Side-chain substitutions in a minibinder against an Acidobacteriota CheW-like protein

The site on this CheW-like domain-containing protein from an Acidobacteriota bacterium poses a mixed chemical problem. Along a helix and a neighboring loop, a binder must cover aliphatic side chains and exposed backbone while accommodating the charged groups among them. All structures and outcomes here are computed, so any change in binding is a prediction rather than a measurement.

Target sequence: MSVHRSSDNERLRRRAGETVILFSVGGAKFAIAASAVDEIRDLAGLQKLVLGTLGQKFAKVKQMLERQGQRYFVVDACEHFHLAMARPTRLLVLRHAPAAVTVNAIDCMLELNAMQALPRAFSGEERDWYRGLALINGRVIPVVRPEAFLSKAEVILIEASLRGREAGARAVAGA

Starting binder sequence: GKEELERRMRELVAKLYELLFKLILTTKKYKEAKKKGSSKEEIERLAERIEDLEERSAETKEEIDRVFDEYERLS

Predicted starting complex, target first:
């Protein structure tokens, strides 16, 4: 029985000529849509971000980058994925959020032909992180959701914290 | 909706920082009053103010968490 392929469209999401970037975090491999990444760069120019009282809520966000007049909040991918800390070497600047992600290595860019939905066994947190699974060179590689690195609500709280911290610092200095 | 929750989060964080910097200033006044031997009544007034600010700050932080969680559920 060699004629099953035409009826398998529902089991595969669809053939996709989607370009992804393959990257490494804490010894694990991940993929992200190339269309979600505005720039890949080194770690030069990262500044410490101090959030004060809400800093515990944002443990994965300890740095920021100013780029072309725009502020990006830097997410440590090891912290995000709960992986062992490893020295980052590259920054993924995201296209559709004021966020950038430190990663340990960029492996390559390649075209995905298929992606599978997450099995139901994946936990709720992982379902937030991943868009699906791809088979790349015989390995199952998660394809991440770029928006999961830093949600809009998280951006709102971080931005409000920066404004509040600055305003309070001026008031204390003037007292 | 989600826009109202966004506004609420911004308002609560601004309130939280206002309370925290009032707490810093009041704590400074309390320490200075004790150092220079101000009246017992003044020291107790400042201590009560500190406790009130601490309570209101904690309540505000809890409300921020509630609104954040609600927003994330709608997302």
């Amino acid at each position: 029985m060699s004629v099953h392929r035409s009826s398998d469209n529902e089991r595969l999401r669809r053939r996709a000529g989607e370009t992804v970037i393959l990257f490494s975090v804490g010894g694990a491999k991940f993929a992200i849509a190339a269309s979600a990444v505005d720039e890949i760069r080194d770690l030069a120019g990262l500044q410490k971000l101090v959030l004060g009282t809400l800093g515990q809520k944002f443990a994965k966000v300890k740095q920021m980058l100013e780029r072309q007049g725009q502020r990006y909040f830097v997410v440590d991918a090891c912290e995000h994925f709960h992986l062992a800390m490893a020295r980052p070497t590259r920054l993924l600047v995201l296209r559709h959020a004021p966020a950038a992600v430190t990663v340990n290595a960029i492996d390559c860019m390649l075209e995905l032909n298929a992606m599978q939905a997450l099995p139901r066994a994946f936990s709720g947190e992982e379902r937030d992180w991943y868009r699906g699974l791809a088979l790349i060179n015989g390995r199952v590689i998660p394809v991440v959701r770029p928006e999961a690195f830093l949600s809009k609500a998280e951006v709102i709280l971080i931005e409000a914290s920066l404004r509040g911290r600055e305003a309070g610092a001026r008031a204390v200095a003037g007292a | 909706g989600k826009e109202e929750l966004e506004r609420r989060m911004r308002e609560l964080v601004a309130k939280l920082y206002e309370l925290l910097f009032k707490l810093i200033l009041t704590t400074k006044k309390y320490k200075e009053a004790k150092k220079k031997g101000s009246s017992k009544e003044e020291i107790e007034r400042l201590a009560e103010r500190i406790e009130d600010l601490e309570e209101r700050s904690a309540e505000t932080k809890e409300e921020i968490d509630r609104v954040f969680d609600e927003y994330e559920r709608l997302s």

The 75-residue binder presents two helices to the target. Each design adds substitutions to the incumbent, the best design so far, and is compared with it.

The first design, p.Phe21Trp with p.Leu25Val and p.Phe68Met, underperforms badly in silico. In the incumbent, binder Phe21 rests on target Gly168 and Val172, Leu25 grazes target Ala175, and Phe68 lies against target Lys57, Ala153, Glu154 and Leu157. The variant has no reliable modelled placement, so lost aromatic packing at position 68 is only one possible cause.

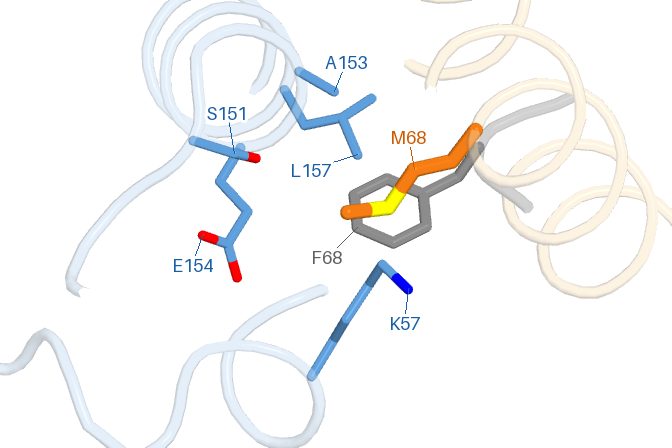
Binder p.Phe68Met near target Lys57, Ala153, Glu154 and Leu157, with the old side chain gray, the new one orange and target residues blue. Only one of the repeated predictions is pictured each time, with dashes for its possible hydrogen bonds; a bond that most other predictions lack is treated as absent in the text.

Combining p.Arg10His, p.Leu20Ile, p.Lys28Gln and p.Phe68Tyr is computed to be strongly unfavorable. Binder Arg10 originally touches target Ile156 near the like charge of target Arg163, Leu20 meets target Thr53, and Lys28 brushes target Ala175. Tyrosine adds a hydroxyl to a well-packed ring, but without a credible complex the loss cannot be assigned.

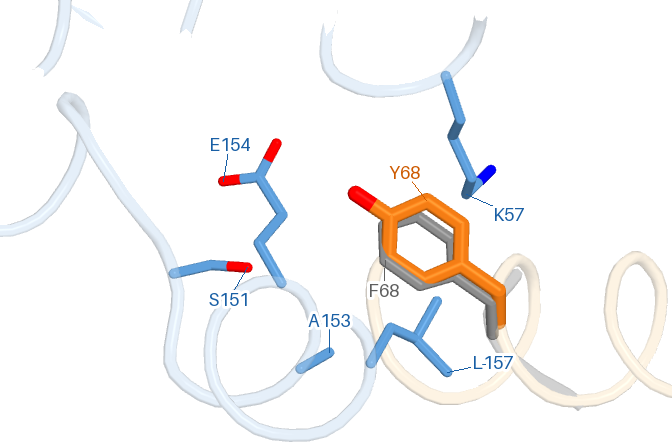
Binder p.Phe68Tyr, overlaid on the incumbent's pose, near target Lys57, Ala153, Glu154 and Leu157.

A design carrying p.Val13His, p.Tyr17Gln and p.Phe68Val ranks far lower. The binder sits differently: His13 leaves target Leu54 and Ala160 for Phe58, Leu157 and a hydrogen bond to Glu154, while Val68 meets target Ala153 and Ile156. Binder Tyr17 had hydrogen-bonded to the target Leu51 backbone and contacted Thr53, Ser161, Gly164 and Arg165, whereas Gln17 makes no lasting contact. The original side chains plausibly set the binder's register.

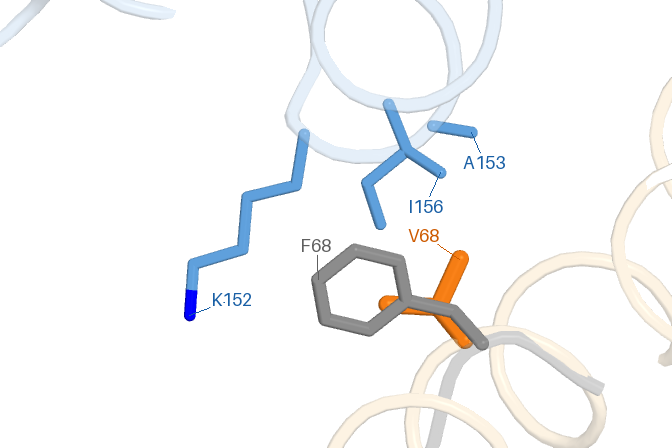
Binder p.Phe68Val near target Lys152, Ala153 and Ile156, with the old binder overlaid on the new pose.

Together, p.Val13Ile, p.Leu20Tyr and p.Phe21Leu are expected to reduce affinity sharply. The binder residues replaced had covered target Leu54 and Ala160, Thr53, and Gly168 and Val172, respectively. Extra bulk at positions 13 and 20 may crowd the interface, although no dependable pose is available to show it.

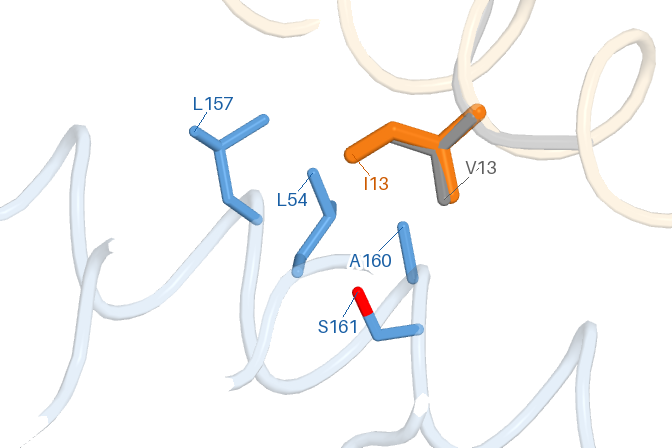
Binder p.Val13Ile, overlaid on the incumbent's pose, near target Leu54, Leu157, Ala160 and Ser161.

With p.Leu20Ile, p.Lys22Glu and p.Glu48Ala, the design outperforms the incumbent in silico and replaces it. Binder Ile20 keeps leucine's contact with target Thr53, and Phe21 now also reaches target Arg165. Positions 22 and 48 stay off the interface, so the contacts do not say which substitution helps. Ile20 is at least tolerated, despite its presence in an earlier losing design.

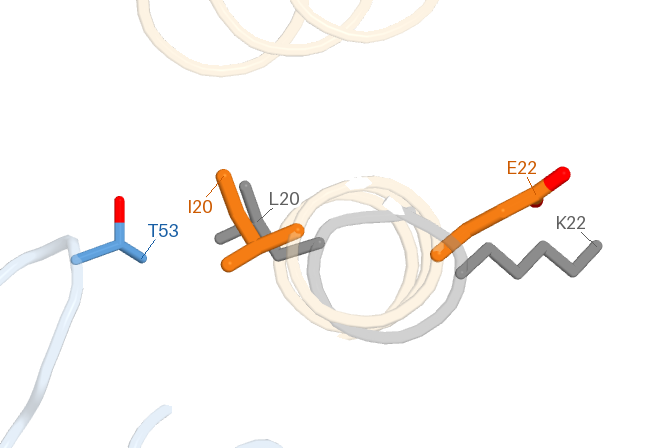
Binder p.Leu20Ile and p.Lys22Glu, shown with target Thr53.

The set p.Val13Ala, p.Tyr17Trp, p.Ile64Met and p.Glu72Ala is computed to be highly unfavorable. It shrinks binder Val13 against target Leu54, Ala160 and Ser161, removes the Tyr17 hydroxyl, alters the Ile64 contact with target Leu157, and deletes the Glu72 group that hydrogen-bonds to target Ser151. Any of these could matter, and the resulting placement is too uncertain to separate them.

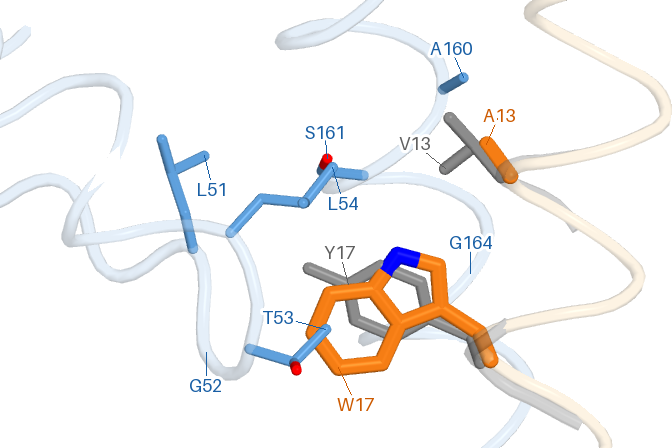
Binder p.Tyr17Trp and p.Val13Ala, overlaid on the incumbent's pose, near target Leu51 to Leu54, Ala160, Ser161 and Gly164.

Introducing p.Arg7Glu, p.Phe21Ala and p.Glu32Lys is expected to enhance affinity, and this design becomes the incumbent. Binder Phe21 had covered target Arg165, Gly168 and Val172, while alanine only skims the latter two. Yet binder Tyr17 gains a hydrogen bond to the target Leu54 backbone, and Ile24 and Leu25 settle against target Val172 and Ala175, although Arg10 leaves target Ile156. A smaller side chain may let the helices seat better, but the charge reversals at positions 7 and 32, both off the interface, could also contribute.

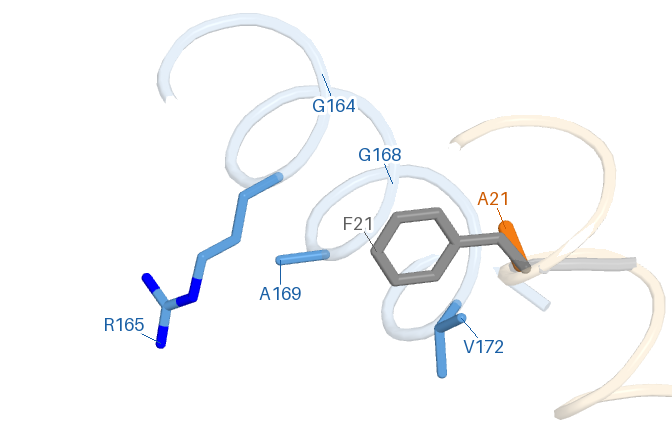
Binder p.Phe21Ala near target Gly164, Arg165, Gly168, Ala169 and Val172.

The combination of p.Ile20Ser, p.Ala21Met, p.Ile24Phe and p.Asp65Gln ranks much lower. Binder Met21 restores packing on target Gly168 and Val172, but Ser20 hardly reaches target Thr53 and Phe24 loses target Val172. The salt bridge from binder Asp65 to target Lys57 becomes a hydrogen bond, and Tyr17 disengages from target Thr53 and Leu54. One added contact apparently cannot offset this wider loosening.

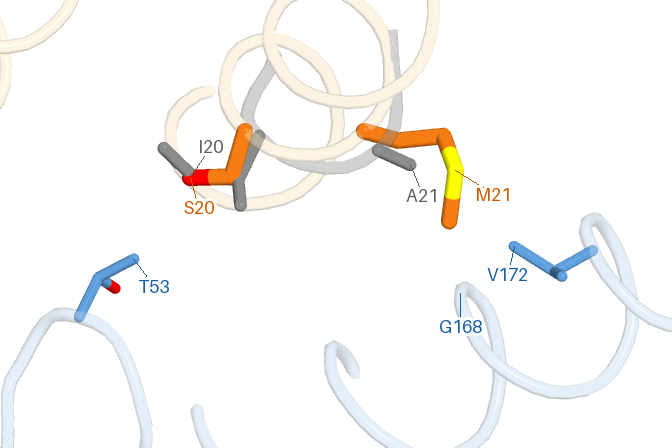
Binder p.Ala21Met and p.Ile20Ser near target Thr53, Gly168 and Val172.

Substituting p.Tyr17Phe, p.Ala21Asp and p.Phe68Tyr gives a design that greatly underperforms in silico. Binder Phe17 retains target Ser161, Gly164 and Arg165 but, lacking a hydroxyl, loses the backbone hydrogen bonds to target Leu51 and Leu54, and its packing on Thr53 and Leu54 goes too. Binder Asp21 puts a charge beside target Gly168, and Ile24 and Leu25 lose their target contacts. Tyr68 keeps phenylalanine's partners and adds target Lys57, which points suspicion toward positions 17 and 21.

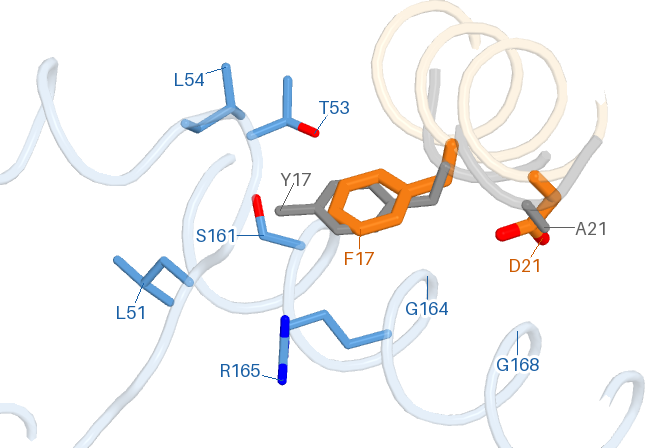
Binder p.Tyr17Phe and p.Ala21Asp near target Leu51, Thr53, Leu54, Ser161, Gly164, Arg165 and Gly168.

A large reduction in affinity is expected from p.Arg10Gln, p.Tyr17Gln and p.Phe68Tyr. Neutralizing binder Arg10 should relieve repulsion from target Arg163, but no trustworthy complex emerges. Gln17 can donate hydrogen bonds, yet probably lacks the reach and flat surface with which tyrosine spans the target's loop and helix.

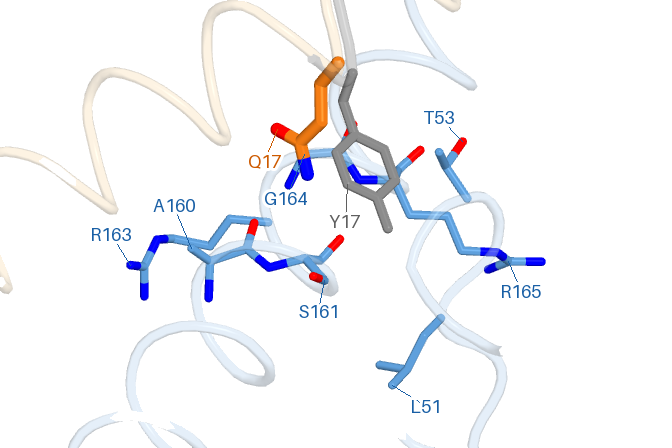
Binder p.Tyr17Gln, overlaid on the incumbent's pose, near target Leu51, Thr53, Ser161, Gly164 and Arg165.

The design with p.Val13Asn, p.Ile20Ser, p.Ile24Tyr and p.Phe68Tyr ranks far below the incumbent. Each substitution puts a polar group where the binder had nonpolar packing, including on target Leu54, Thr53, Val172 and Leu157. The cost of burying such groups is a reasonable explanation, though the binder's position is unresolved.

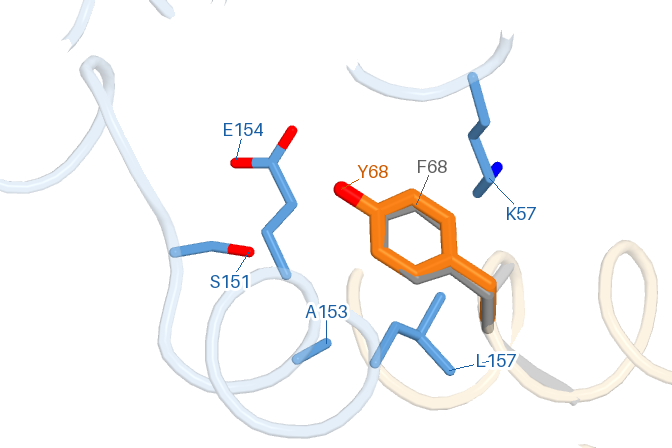
Binder p.Phe68Tyr, overlaid on the incumbent's pose, near target Lys57, Ser151, Ala153, Glu154 and Leu157.

Joining p.Leu16Val, p.Phe68Lys and p.Glu72Asn is computed to be very unfavorable. Valine shortens the binder side chain on target Thr53 and Leu54, and asparagine shortens the partner of target Ser151. Binder Lys68 might pair with target Glu154, but it gives up the ring on Ala153 and Leu157 and brings positive charge near Lys57. No convincing pose is available to test these inferences.

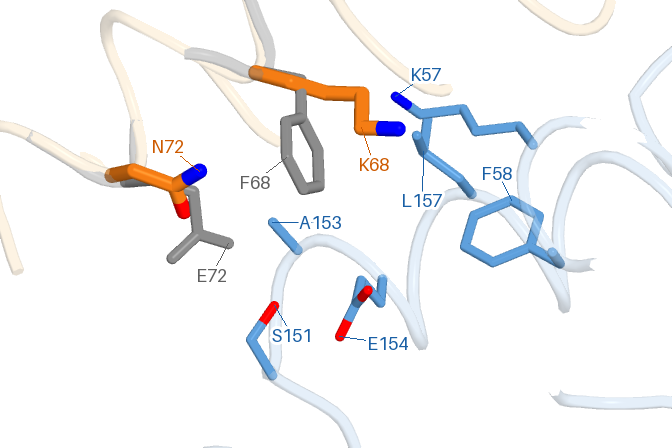
Binder p.Phe68Lys and p.Glu72Asn, overlaid on the incumbent's pose, near target Lys57, Phe58, Ser151, Ala153, Glu154 and Leu157.

With p.Ile20Val, p.Ile24Leu, p.Tyr71Asn and p.Glu72Tyr, the binder underperforms by a wide margin in silico. The first two conservatively alter contacts with target Thr53 and Val172, while the others remove a ring from target Ala153 and a carboxylate from target Ser151. The complex is not modelled with confidence, leaving the cause open.

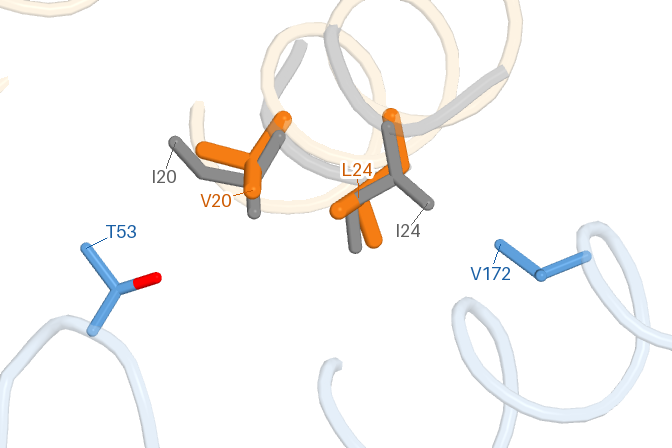
Binder p.Ile20Val and p.Ile24Leu, overlaid on the incumbent's pose, near target Thr53 and Val172.

A design bearing p.Lys2Leu, p.Leu25Ile, p.Glu54Lys and p.Tyr71His ranks higher and takes over as incumbent. Binder Ile25 keeps target Val172 and Ala175, His71 keeps target Ala153, and binder positions 2 and 54 have no persistent target contact. Binder Glu6 adds packing on target Lys152, its salt-bridge partner. Such similar contacts do little to explain the gain.

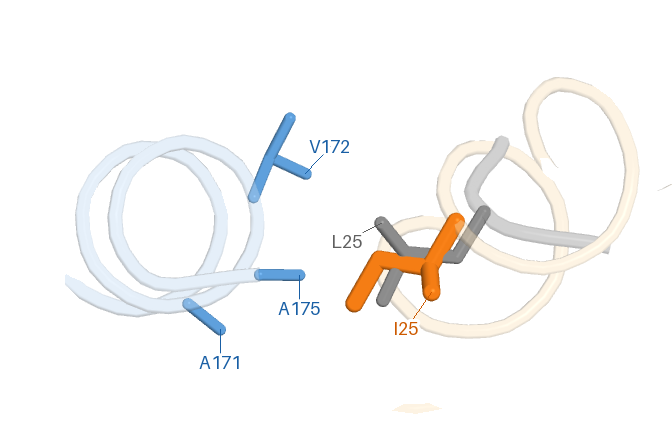
Binder p.Leu25Ile near target Ala171, Val172 and Ala175.

Applying p.Leu16Met, p.Tyr17Phe and p.Ile64Val is expected to reduce affinity greatly. Binder Met16 still meets target Thr53 and Leu54, and Val64 still meets target Leu157. Phe17, however, loses tyrosine's hydrogen bonds to target Ser161 and the Leu51 and Leu54 backbone, along with its packing on the Thr53 and Leu54 pair. The missing hydroxyl is the likeliest cause, although it is not tested alone.

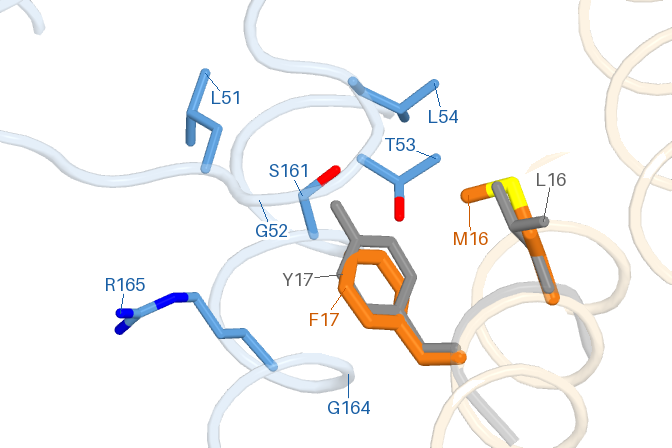
Binder p.Tyr17Phe and p.Leu16Met near target Leu51 to Leu54, Ser161, Gly164 and Arg165.

The best design overall carries p.Lys2Leu, p.Arg7Glu, p.Leu20Ile, p.Phe21Ala, p.Lys22Glu, p.Leu25Ile, p.Glu32Lys, p.Glu48Ala, p.Glu54Lys and p.Tyr71His. It far outperforms the starting binder in silico, with a confidently modelled interface.

Final binder sequence: GLEELEERMRELVAKLYELIAELIITTKKYKKAKKKGSSKEEIERLAARIEDLKERSAETKEEIDRVFDEHERLS

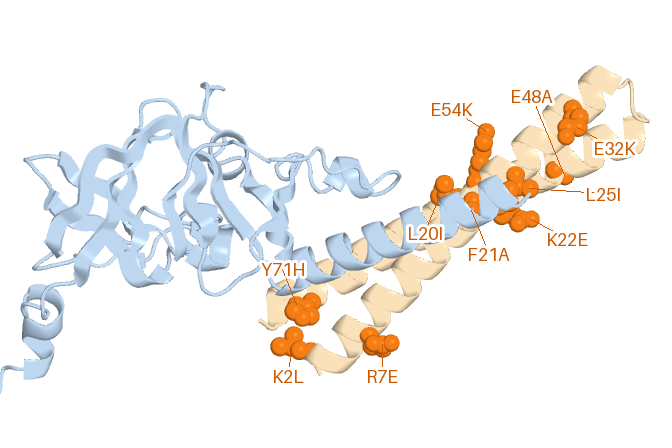
The final complex, with the target pale blue, the binder pale orange and side chains that differ from the start as orange spheres.

The predictions favor a binder built around Tyr17, with its ring against the target helix near Gly164 and its hydroxyl available to the backbone of target Leu51 and Leu54. They also favor Val13 against target Leu54 and Ala160, and Phe68 over target Ala153 and Leu157. Every design replacing one of these three ranks far lower, though always with other substitutions present. Aliphatic binder residues complete the surface: Met9 and Ile64 on target Leu157, Leu16 and Ile20 on target Thr53, and Ile24 and Ile25 on target Val172. A small residue such as alanine appears to suit binder position 21, opposite target Gly168, and either tyrosine or histidine serves at position 71.

At the edges, the favored designs retain binder Glu6, Asp65 and Glu72, paired with target Lys152, Lys57 and Ser151, respectively. The predictions argue against removing the Tyr17 hydroxyl, putting polar or charged groups at the central aliphatic contacts, and crowding binder positions 20 and 24 with aromatic rings.